Reshaping a minibinder against a deazaflavin-dependent oxidoreductase

The surface this binder covered belongs to a deazaflavin-dependent oxidoreductase of the nitroreductase family, from Actinomycetes. It spans the target's N-terminal stretch, a patch of strands and loops, and a helical region near the C-terminus. Much of it is nonpolar and rich in proline, with basic side chains around the edges. The 93-residue binder lay across it using helices 1 and 2.

Target sequence: MMKPLMPRSLARFNRVVTNRVQGVYAPYLPPFAMIVHRGRRSGREYRTPVTAFRSGGRLIVGLPYGRDADWVRNLLAEGRGGVERLGRVRRIGNPRVLTAADSAELPPPARLATRHMDILVADLED

Starting binder: SKDAETDEQYKALFIILPSYYGPPDGSYKVHKAALAAVDDPNGPEGKAIKAMIAALEDSMRRITIFRAELKVSYPAFRKAWKKRKKANGGKDP

In silico complex, binder last:
């Protein structure tokens, strides 16, 4: 398992400062997006800014903080969620984390990225 | 354009850092200032700040390597994607 590209303590630091600003523009400006996910214990809905793109009916999301980030665990536990991009919320299903070993089906830029970070893939529904 | 999807993929991966959840540069500068202000840089607080600075330096170095690899590879990615799309009847593979 690959060491996260960015330390998770950085995510805590940035959550206060950066996520508030990113939340204003991320739903509207590709490649920024918001992942809609539900807390495993709280049952509350959360929105987490990410960088994502669409390829072949799938959403592809880099995981610079690694697969153990809370939003990733929430999405994997529920098996579905949402993505807000281009001003629209779409349902996503079948979330899965790919490594370099699984990367052959990824577009070439994402395949290179698996050398540096885990990649989450989900199916865009509708 | 027929290169628009590849450009979006490149921008998404190239932008992933530092703008993804905030750049390590900002936290790095804050932690460097905090280390300069701590009473005992070799005490527990100073050591924790030093450990975070080291992790941020590693992250910035690895991001630089990733971006350099992506930049060098980008023309080949566009060429390969165009070839796959053409073989798929002009539709995304």
């Amino acid at each position: 398992m690959m060491k996260p590209l960015m330390p998770r303590s950085l995510a805590r630091f940035n959550r206060v400062v950066t996520n508030r600003v990113q939340g204003v523009y991320a739903p509207y400006l590709p490649p920024f997006a918001m992942i809609v996910h539900r807390g495993r214990r709280s049952g509350r809905e959360y929105r987490t800014p990410v960088t994502a793109f669409r390829s072949g009916g799938r959403l592809i999301v880099g995981l610079p903080y690694g697969r153990d980030a809370d939003w990733v665990r929430n999405l994997l536990a529920e098996g579905r969620g949402g993505v807000e991009r281009l001003g629209r919320v779409r349902r996503i299903g079948n979330p899965r984390v790919l490594t370099a070993a699984d990367s052959a089906e990824l577009p070439p830029p994402a395949r290179l990225a698996t050398r540096h970070m885990d990649i989450l893939v989900a199916d865009l529904e509708d | 354009s027929k290169d628009a999807e590849t450009d979006e993929q490149y921008k998404a991966l190239f932008i992933i850092l530092p703008s993804y959840y905030g750049p390590p540069d900002g936290s790095y500068k804050v932690h460097k200032a905090a280390l300069a202000a701590v009473d005992d840089p070799n005490g527990p607080e100073g050591k924790a700040i030093k450990a975070m600075i080291a992790a941020l330096e590693d992250s910035m170095r690895r991001i630089t390597i990733f971006r350099a690899e992506l930049k060098v590879s980008y023309p080949a990615f566009r060429k390969a994607w165009k070839k796959r799309k053409k073989a798929n009847g002009g539709k995304d593979p």

The structures and binding effects described here, however plausible, were computed and not measured. Each round made replacements in the reference, meaning the best binder so far, and compared the variant with it.

Round 1 made Ala12Gly and Leu13Val in helix 1. What they were predicted to do to binding was weaken it greatly. Ala12 had rested against target Pro31 and Phe53, and Leu13 against target Phe53, Pro109 and Ala113. The variant could not be placed reliably. Both replacements remove nonpolar surface and suit a helix less well, so either may have been responsible.

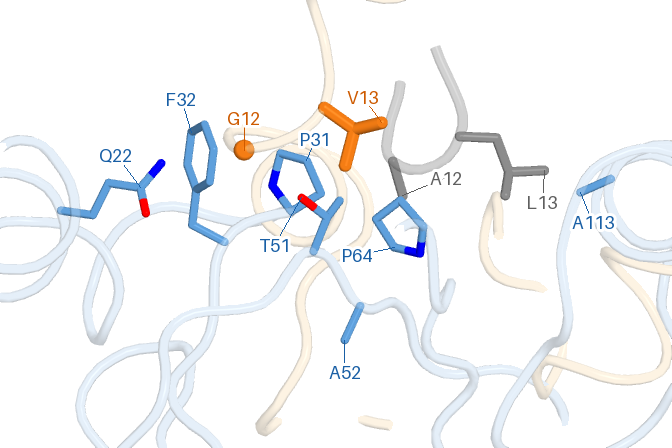
Ala12Gly and Leu13Val overlaid on the earlier pose near target Pro31, Phe32 and Ala113, with old side chains gray, new ones orange and target residues blue. The close-ups each come from a single predicted structure, whose polar contacts are dashed; the text follows the consensus of the predictions, so the two can differ.

For Glu69Trp, in helix 2 in round 2, predicted binding was much lower. Glu69 had touched target Leu112, formed a salt bridge with Arg115 and hydrogen-bonded to His116. No dependable binding mode emerged, perhaps because a bulky, uncharged ring cannot stand in for that carboxylate.

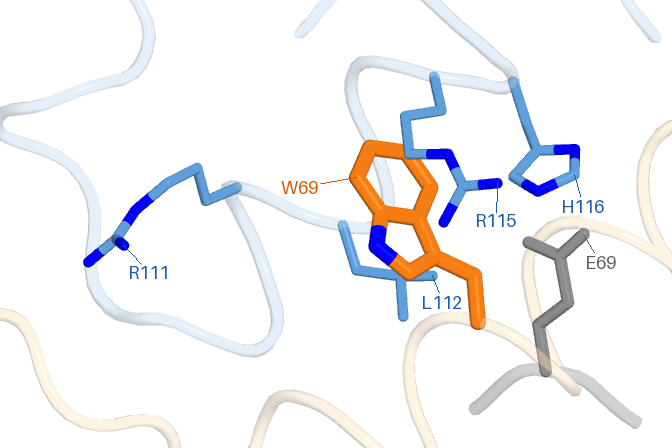
Glu69Trp overlaid on the earlier pose beside target Leu112, Arg115 and His116.

Round 3 paired Ile16Leu in helix 1 with Leu70Tyr in helix 2. I'd call the pair a clear loser for predicted binding. Ile16 had nestled against target Thr51, Pro64 and Met117, while Leu70 only grazed target Pro109 and Leu112. The variant's placement was uncertain, leaving open whether shifted branching or added bulk was the trouble.

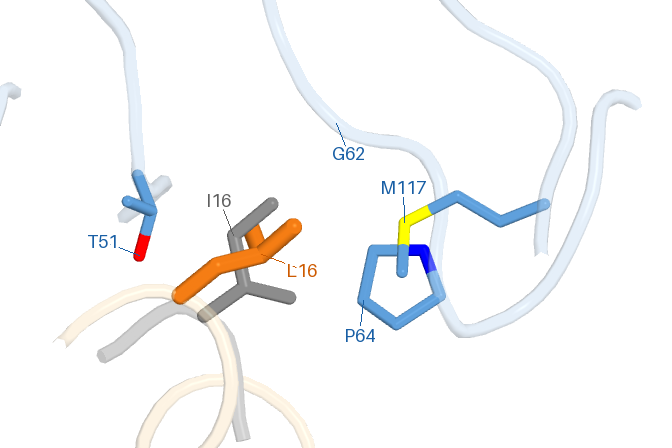
Ile16Leu with target Thr51, Pro64 and Met117.

In round 4, the Arg62Glu variant of helix 2 was predicted to perform far worse than the reference. Arg62 had hydrogen-bonded to the backbone of target Lys3 and Pro4 and leaned on Leu5. Reversing its charge might seem attractive so near a lysine, but no convincing complex formed. Glutamate cannot donate those hydrogen bonds, which probably mattered more.

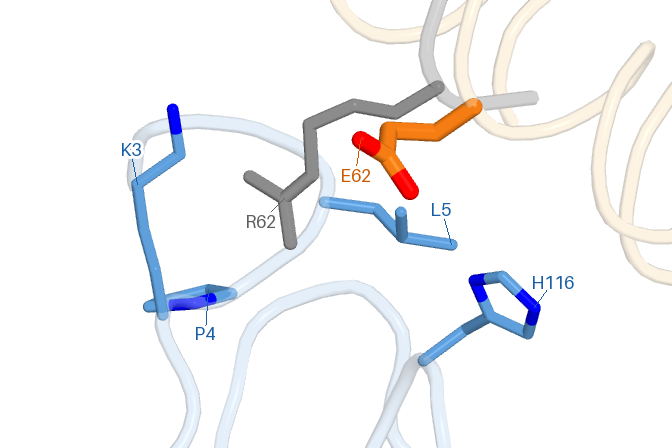
Arg62Glu with target Lys3, Pro4 and Leu5.

Round 5 combined Gln9Asn in helix 1 with Arg62Thr. Their predicted effect on binding was to weaken it severely. Gln9 had lain against target Phe53, Pro107 and Pro109, and the variant found no trustworthy position. Threonine is probably too short to reach the backbone that arginine held, although this round could not separate the two replacements.

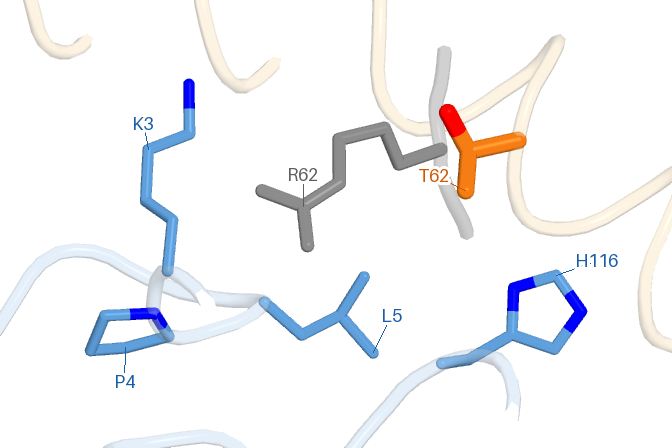
Arg62Thr overlaid on the earlier pose near target Lys3, Pro4 and Leu5.

For round 6's Thr6Ile and Gln9Asn, both in helix 1, predicted binding was much higher. Thr6 had made no lasting contact, whereas isoleucine met the nonpolar ring of target Pro108. Asn9 stayed against target Phe53 and hydrogen-bonded to the Arg54 backbone. The binder shifted, bringing its Glu5 to target Ser55 and Gly56 and its Tyr10 to Pro108, while its Glu8 lost a salt bridge to target Arg85. The benefit may have come from this reseating as a whole. The pair became the reference, and Asn9's presence in it cast further suspicion on Arg62Thr in round 5.

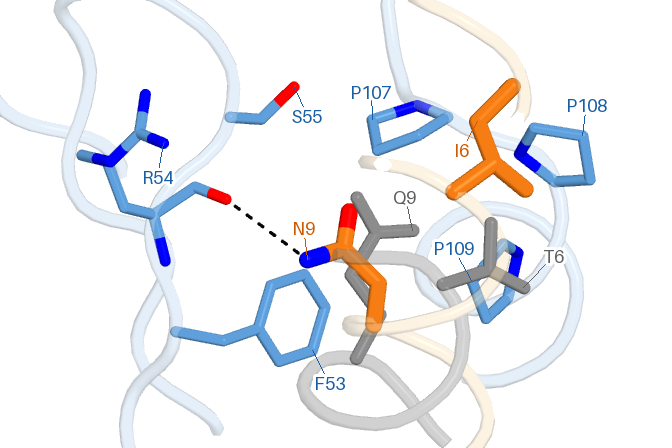
Thr6Ile and Gln9Asn with target Phe53, Arg54, Pro108 and Pro109.

Round 7 tried Ile6Val in helix 1 and Phe66Leu in helix 2. I'd rate them a heavy loss for modelled binding. Ile6 had covered target Pro108, and Phe66 had spread across target Leu112, Ala113, His116 and Met117. The binding mode became unresolved, possibly because smaller side chains left one or both patches underfilled.

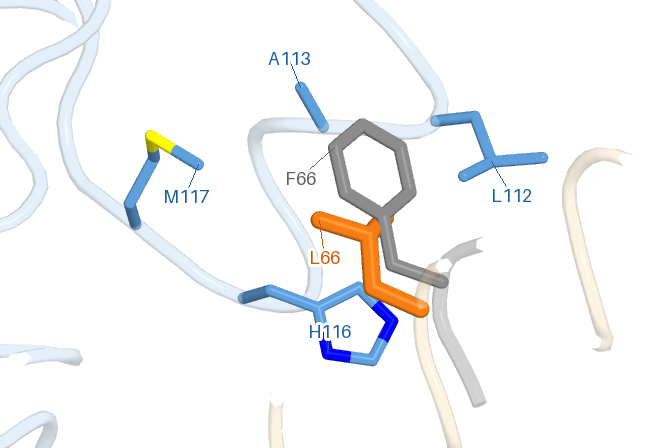
Phe66Leu with target Leu112, Ala113, His116 and Met117.

In round 8, the variant with Met52Glu and Ser73Glu, both in helix 2, was predicted to bind better than the reference. Position 52 traded contact with target Pro7 and Ser9 for a hydrogen bond to Ser9. Ser73 had hardly reached target Leu112, but the longer glutamate lay along it and formed a salt bridge with Arg115. A second acid plausibly suited this basic edge, though neither replacement was tested alone. Both were carried forward.

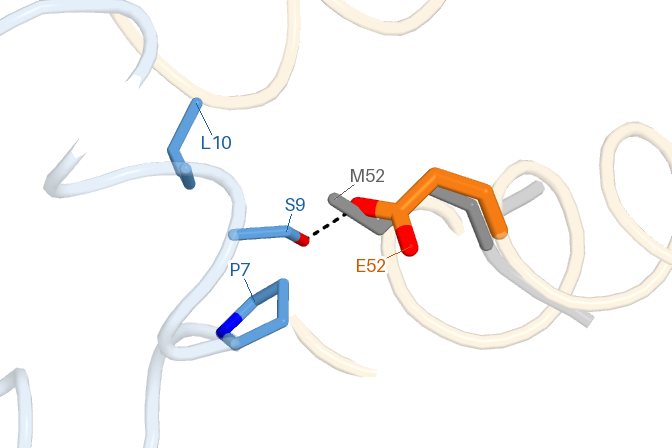
Met52Glu with target Pro7, Ser9 and Leu10.

What round 9's Ile15Val, in helix 1, did to predicted binding was leave it about as it was. Valine kept isoleucine's contacts with target Pro31 and Phe32, suggesting that a smaller branched side chain sufficed, though binder Ser27 lost touch with target Phe13. The reference kept isoleucine.

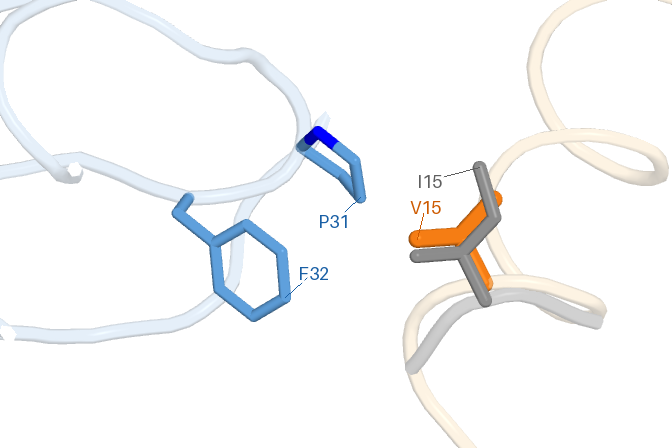
Ile15Val with target Pro31 and Phe32.

For Tyr10Ile in helix 1 together with Phe66Tyr, in round 10, computed binding was far lower. Tyr10 had lain on target Pro108 and Pro109, and isoleucine held neither. Tyr66 kept the same neighbors as phenylalanine, but the binder moved and its Glu5 let go of target Arg54, Ser55 and Gly56. Aromatic rings stack well on proline, so losing Tyr10 is a plausible cause, without ruling out the new hydroxyl at 66.

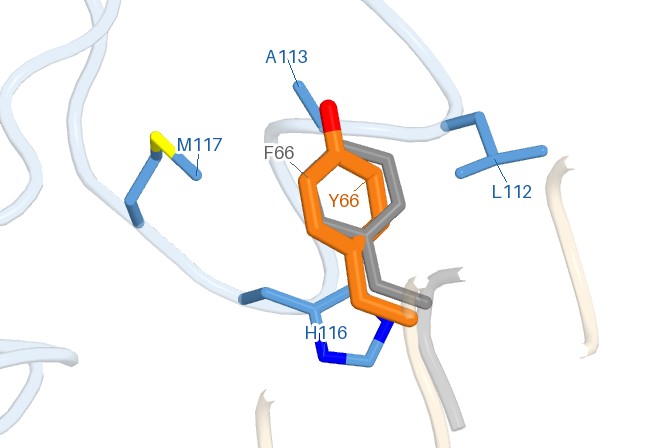
Phe66Tyr with target Leu112, Ala113, His116 and Met117.

Round 11 introduced Glu69Ala and Glu73Arg in helix 2. I'd call them a major setback for predicted binding. Both glutamates had formed salt bridges with target Arg115, and the variant had no reliable placement. Removing one acid and turning the other positive probably exchanged attraction for repulsion.

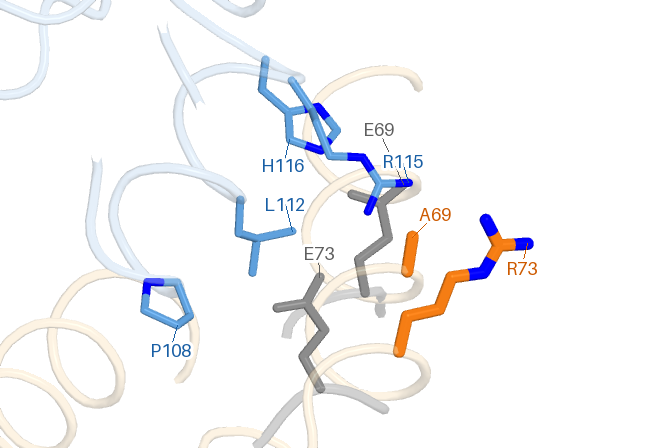
Glu69Ala and Glu73Arg overlaid on the earlier pose near target Leu112, Arg115 and His116.

In round 12, the variant with Glu5Gly and Leu13Ala in helix 1 fared far worse than the reference in predicted binding. Glu5 had paired with target Arg54, touched Ser55 and hydrogen-bonded to the Gly56 backbone, while Leu13 met target Pro109. Neither small substitute kept a steady contact. The binder shifted and its Ile6 and Asn9 lost interactions too, suggesting that one or both original residues helped seat the helix.

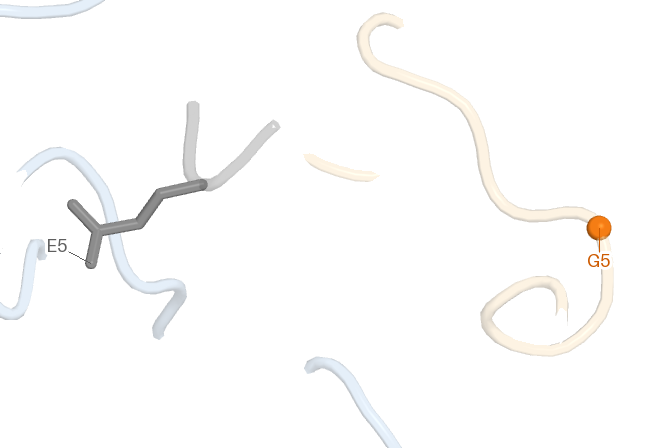
Glu5Gly, with the previous binder overlaid on the new pose and no target residue near enough to show.

Round 13 made Gly26Phe in helix 1. Its predicted effect was to weaken binding sharply. Glycine had made no stable contact, and the new ring reached target Phe13, but binder Tyr20 lost target Leu5 and binder Pro23 lost target Leu10. The added bulk may have disturbed its neighbors, or the backbone may have needed glycine's flexibility.

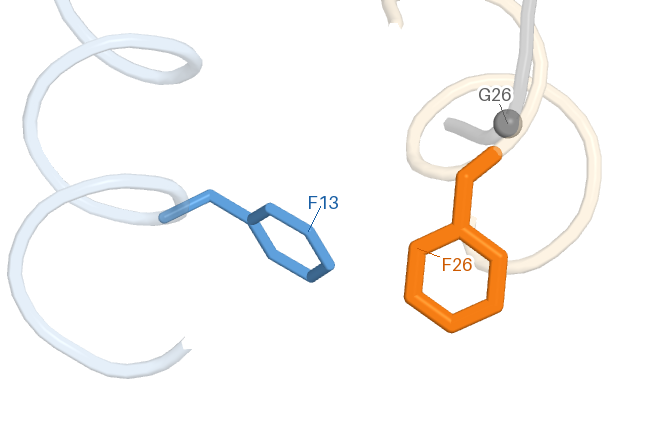
Gly26Phe with target Phe13.

For Ser59Ala, in helix 2 in round 14, predicted binding was much lower. The serine had hydrogen-bonded to the backbone of target Leu5, whereas alanine merely brushed Leu5, Met6 and Pro7. Binder Tyr20 also lost target Leu5. That one hydroxyl apparently helped pin down the target's N-terminal loop.

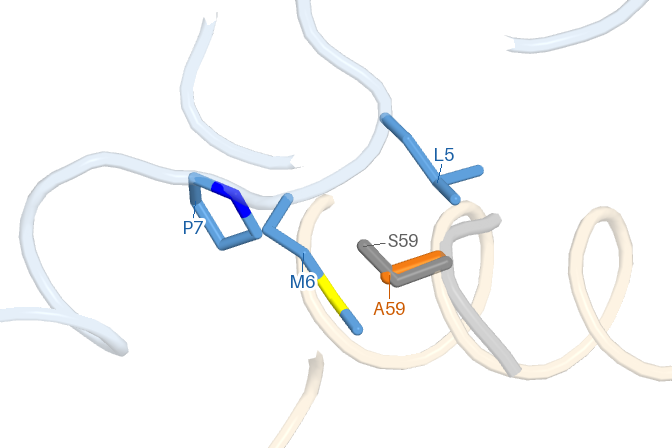
Ser59Ala with target Leu5, Met6 and Pro7.

Round 15 tested Pro24Ala in helix 1. I'd call it a winner for predicted binding. Proline had touched target Met6 and Leu10, while alanine only skimmed Leu10. Binder Ser59 gained contact with target Met6, but binder Pro23 and Phe66 lost target Leu10 and Met117, respectively. The contacts do not explain the gain, though removing proline may have relaxed the backbone. This variant became the reference.

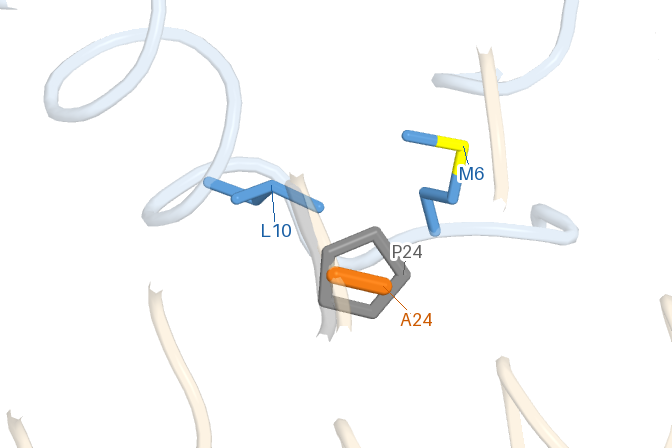
Pro24Ala with target Met6 and Leu10.

In round 16, the variant with Asn9Tyr and Ile15Ser in helix 1 was predicted to perform worse than the reference. Tyrosine extended to target Pro107 and Ala110 but gave up asparagine's hydrogen bond to the Arg54 backbone. Serine lost isoleucine's hold on target Pro31 and Phe32, and binder Glu5 slipped from target Ser55 and Gly56. The ring's broader coverage apparently could not offset these losses.

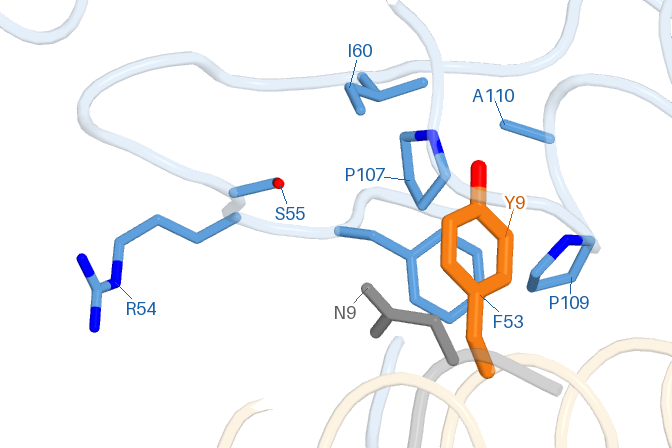
Asn9Tyr with target Phe53, Arg54, Pro107, Pro109 and Ala110.

Round 17 joined Tyr20Leu in helix 1 with Leu70Asn in helix 2. What they did to modelled binding was weaken it greatly. Tyr20 had spanned target Leu5, Met6, Thr51, Pro64 and Met117, hydrogen-bonding to Thr51, and leucine retained only Pro64. Asn70 still touched target Leu112, so the lost tyrosine seems the likelier cause, though a polar group at 70 may also have hurt.

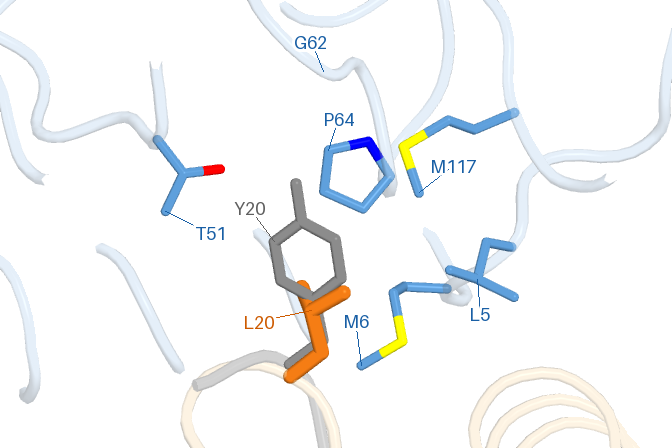
Tyr20Leu with target Leu5, Met6, Thr51, Pro64 and Met117.

For round 18's Ala24Val in helix 1 and Glu52Arg in helix 2, predicted binding held roughly steady. Valine reached target Met6 and Leu10 more fully than alanine, while arginine lost glutamate's hydrogen bond to target Ser9. The effects may have cancelled, or both may have been small. The reference stayed.

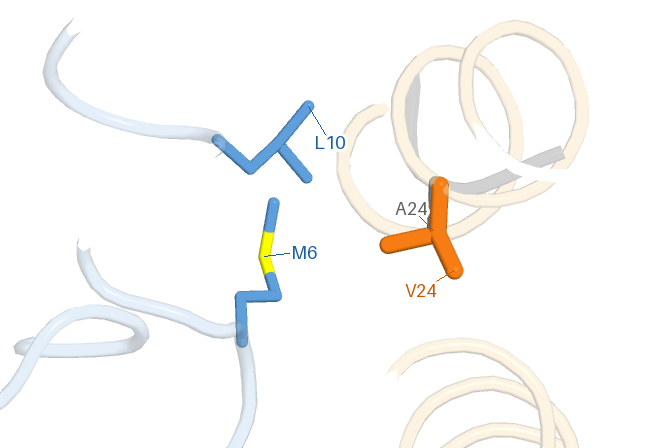
Ala24Val with target Met6 and Leu10.

Round 19 made Arg62Tyr and Glu73Gln in helix 2. I'd call this a large loss for predicted binding. Arg62 had held the backbone of target Lys3 and Pro4, and Glu73 had paired with target Arg115. The variant could not be positioned with confidence. Tyrosine lacks arginine's array of donors and glutamine lacks the charge, so either could account for it.

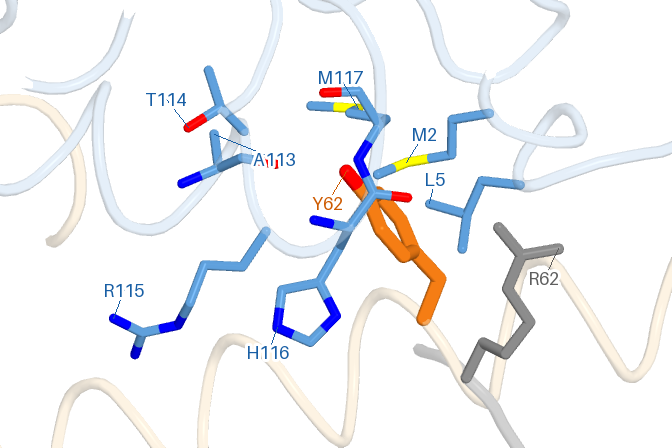
Arg62Tyr overlaid on the earlier pose near target Met2, Leu5, His116 and Met117.

The best design overall came from round 15 and carried Thr6Ile, Gln9Asn, Pro24Ala, Met52Glu and Ser73Glu. It was predicted to bind far better than the starting binder, with a confidently modelled interface.

Final binder: SKDAEIDENYKALFIILPSYYGPADGSYKVHKAALAAVDDPNGPEGKAIKAEIAALEDSMRRITIFRAELKVEYPAFRKAWKKRKKANGGKDP

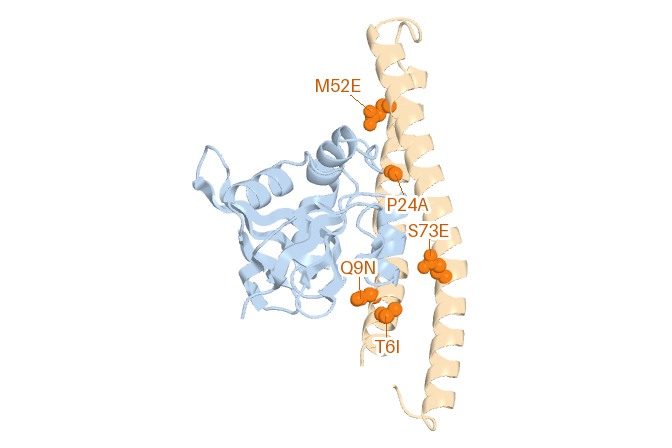
The final complex, with the target pale blue, the binder pale orange and side chains that differ from the start as orange spheres.

Against this target, the predictions favor nonpolar coverage held in place by specific polar contacts, though many positions were changed only in pairs. On helix 1, they favor Ile6 and an aromatic Tyr10 over the target's Pro108 and Pro109, with Glu5 and Asn9 engaging its Arg54 to Gly56 segment. Binder Leu13 and Ile16, isoleucine or valine at 15, and the wide-reaching Tyr20 cover the nonpolar middle. Alanine was preferred to proline at 24, and glycine to phenylalanine at 26.

On helix 2, they favor the hydrogen-bond donors Ser59 and Arg62 against the target's N-terminal backbone, Phe66 over its Leu112, Ala113 and His116, and acids at 69 and 73 facing its Arg115. Binder position 52 seemed more forgiving. The predictions argue against stripping out those donors or acids, cutting back the large contact residues, and adding bulk merely to reach more target surface.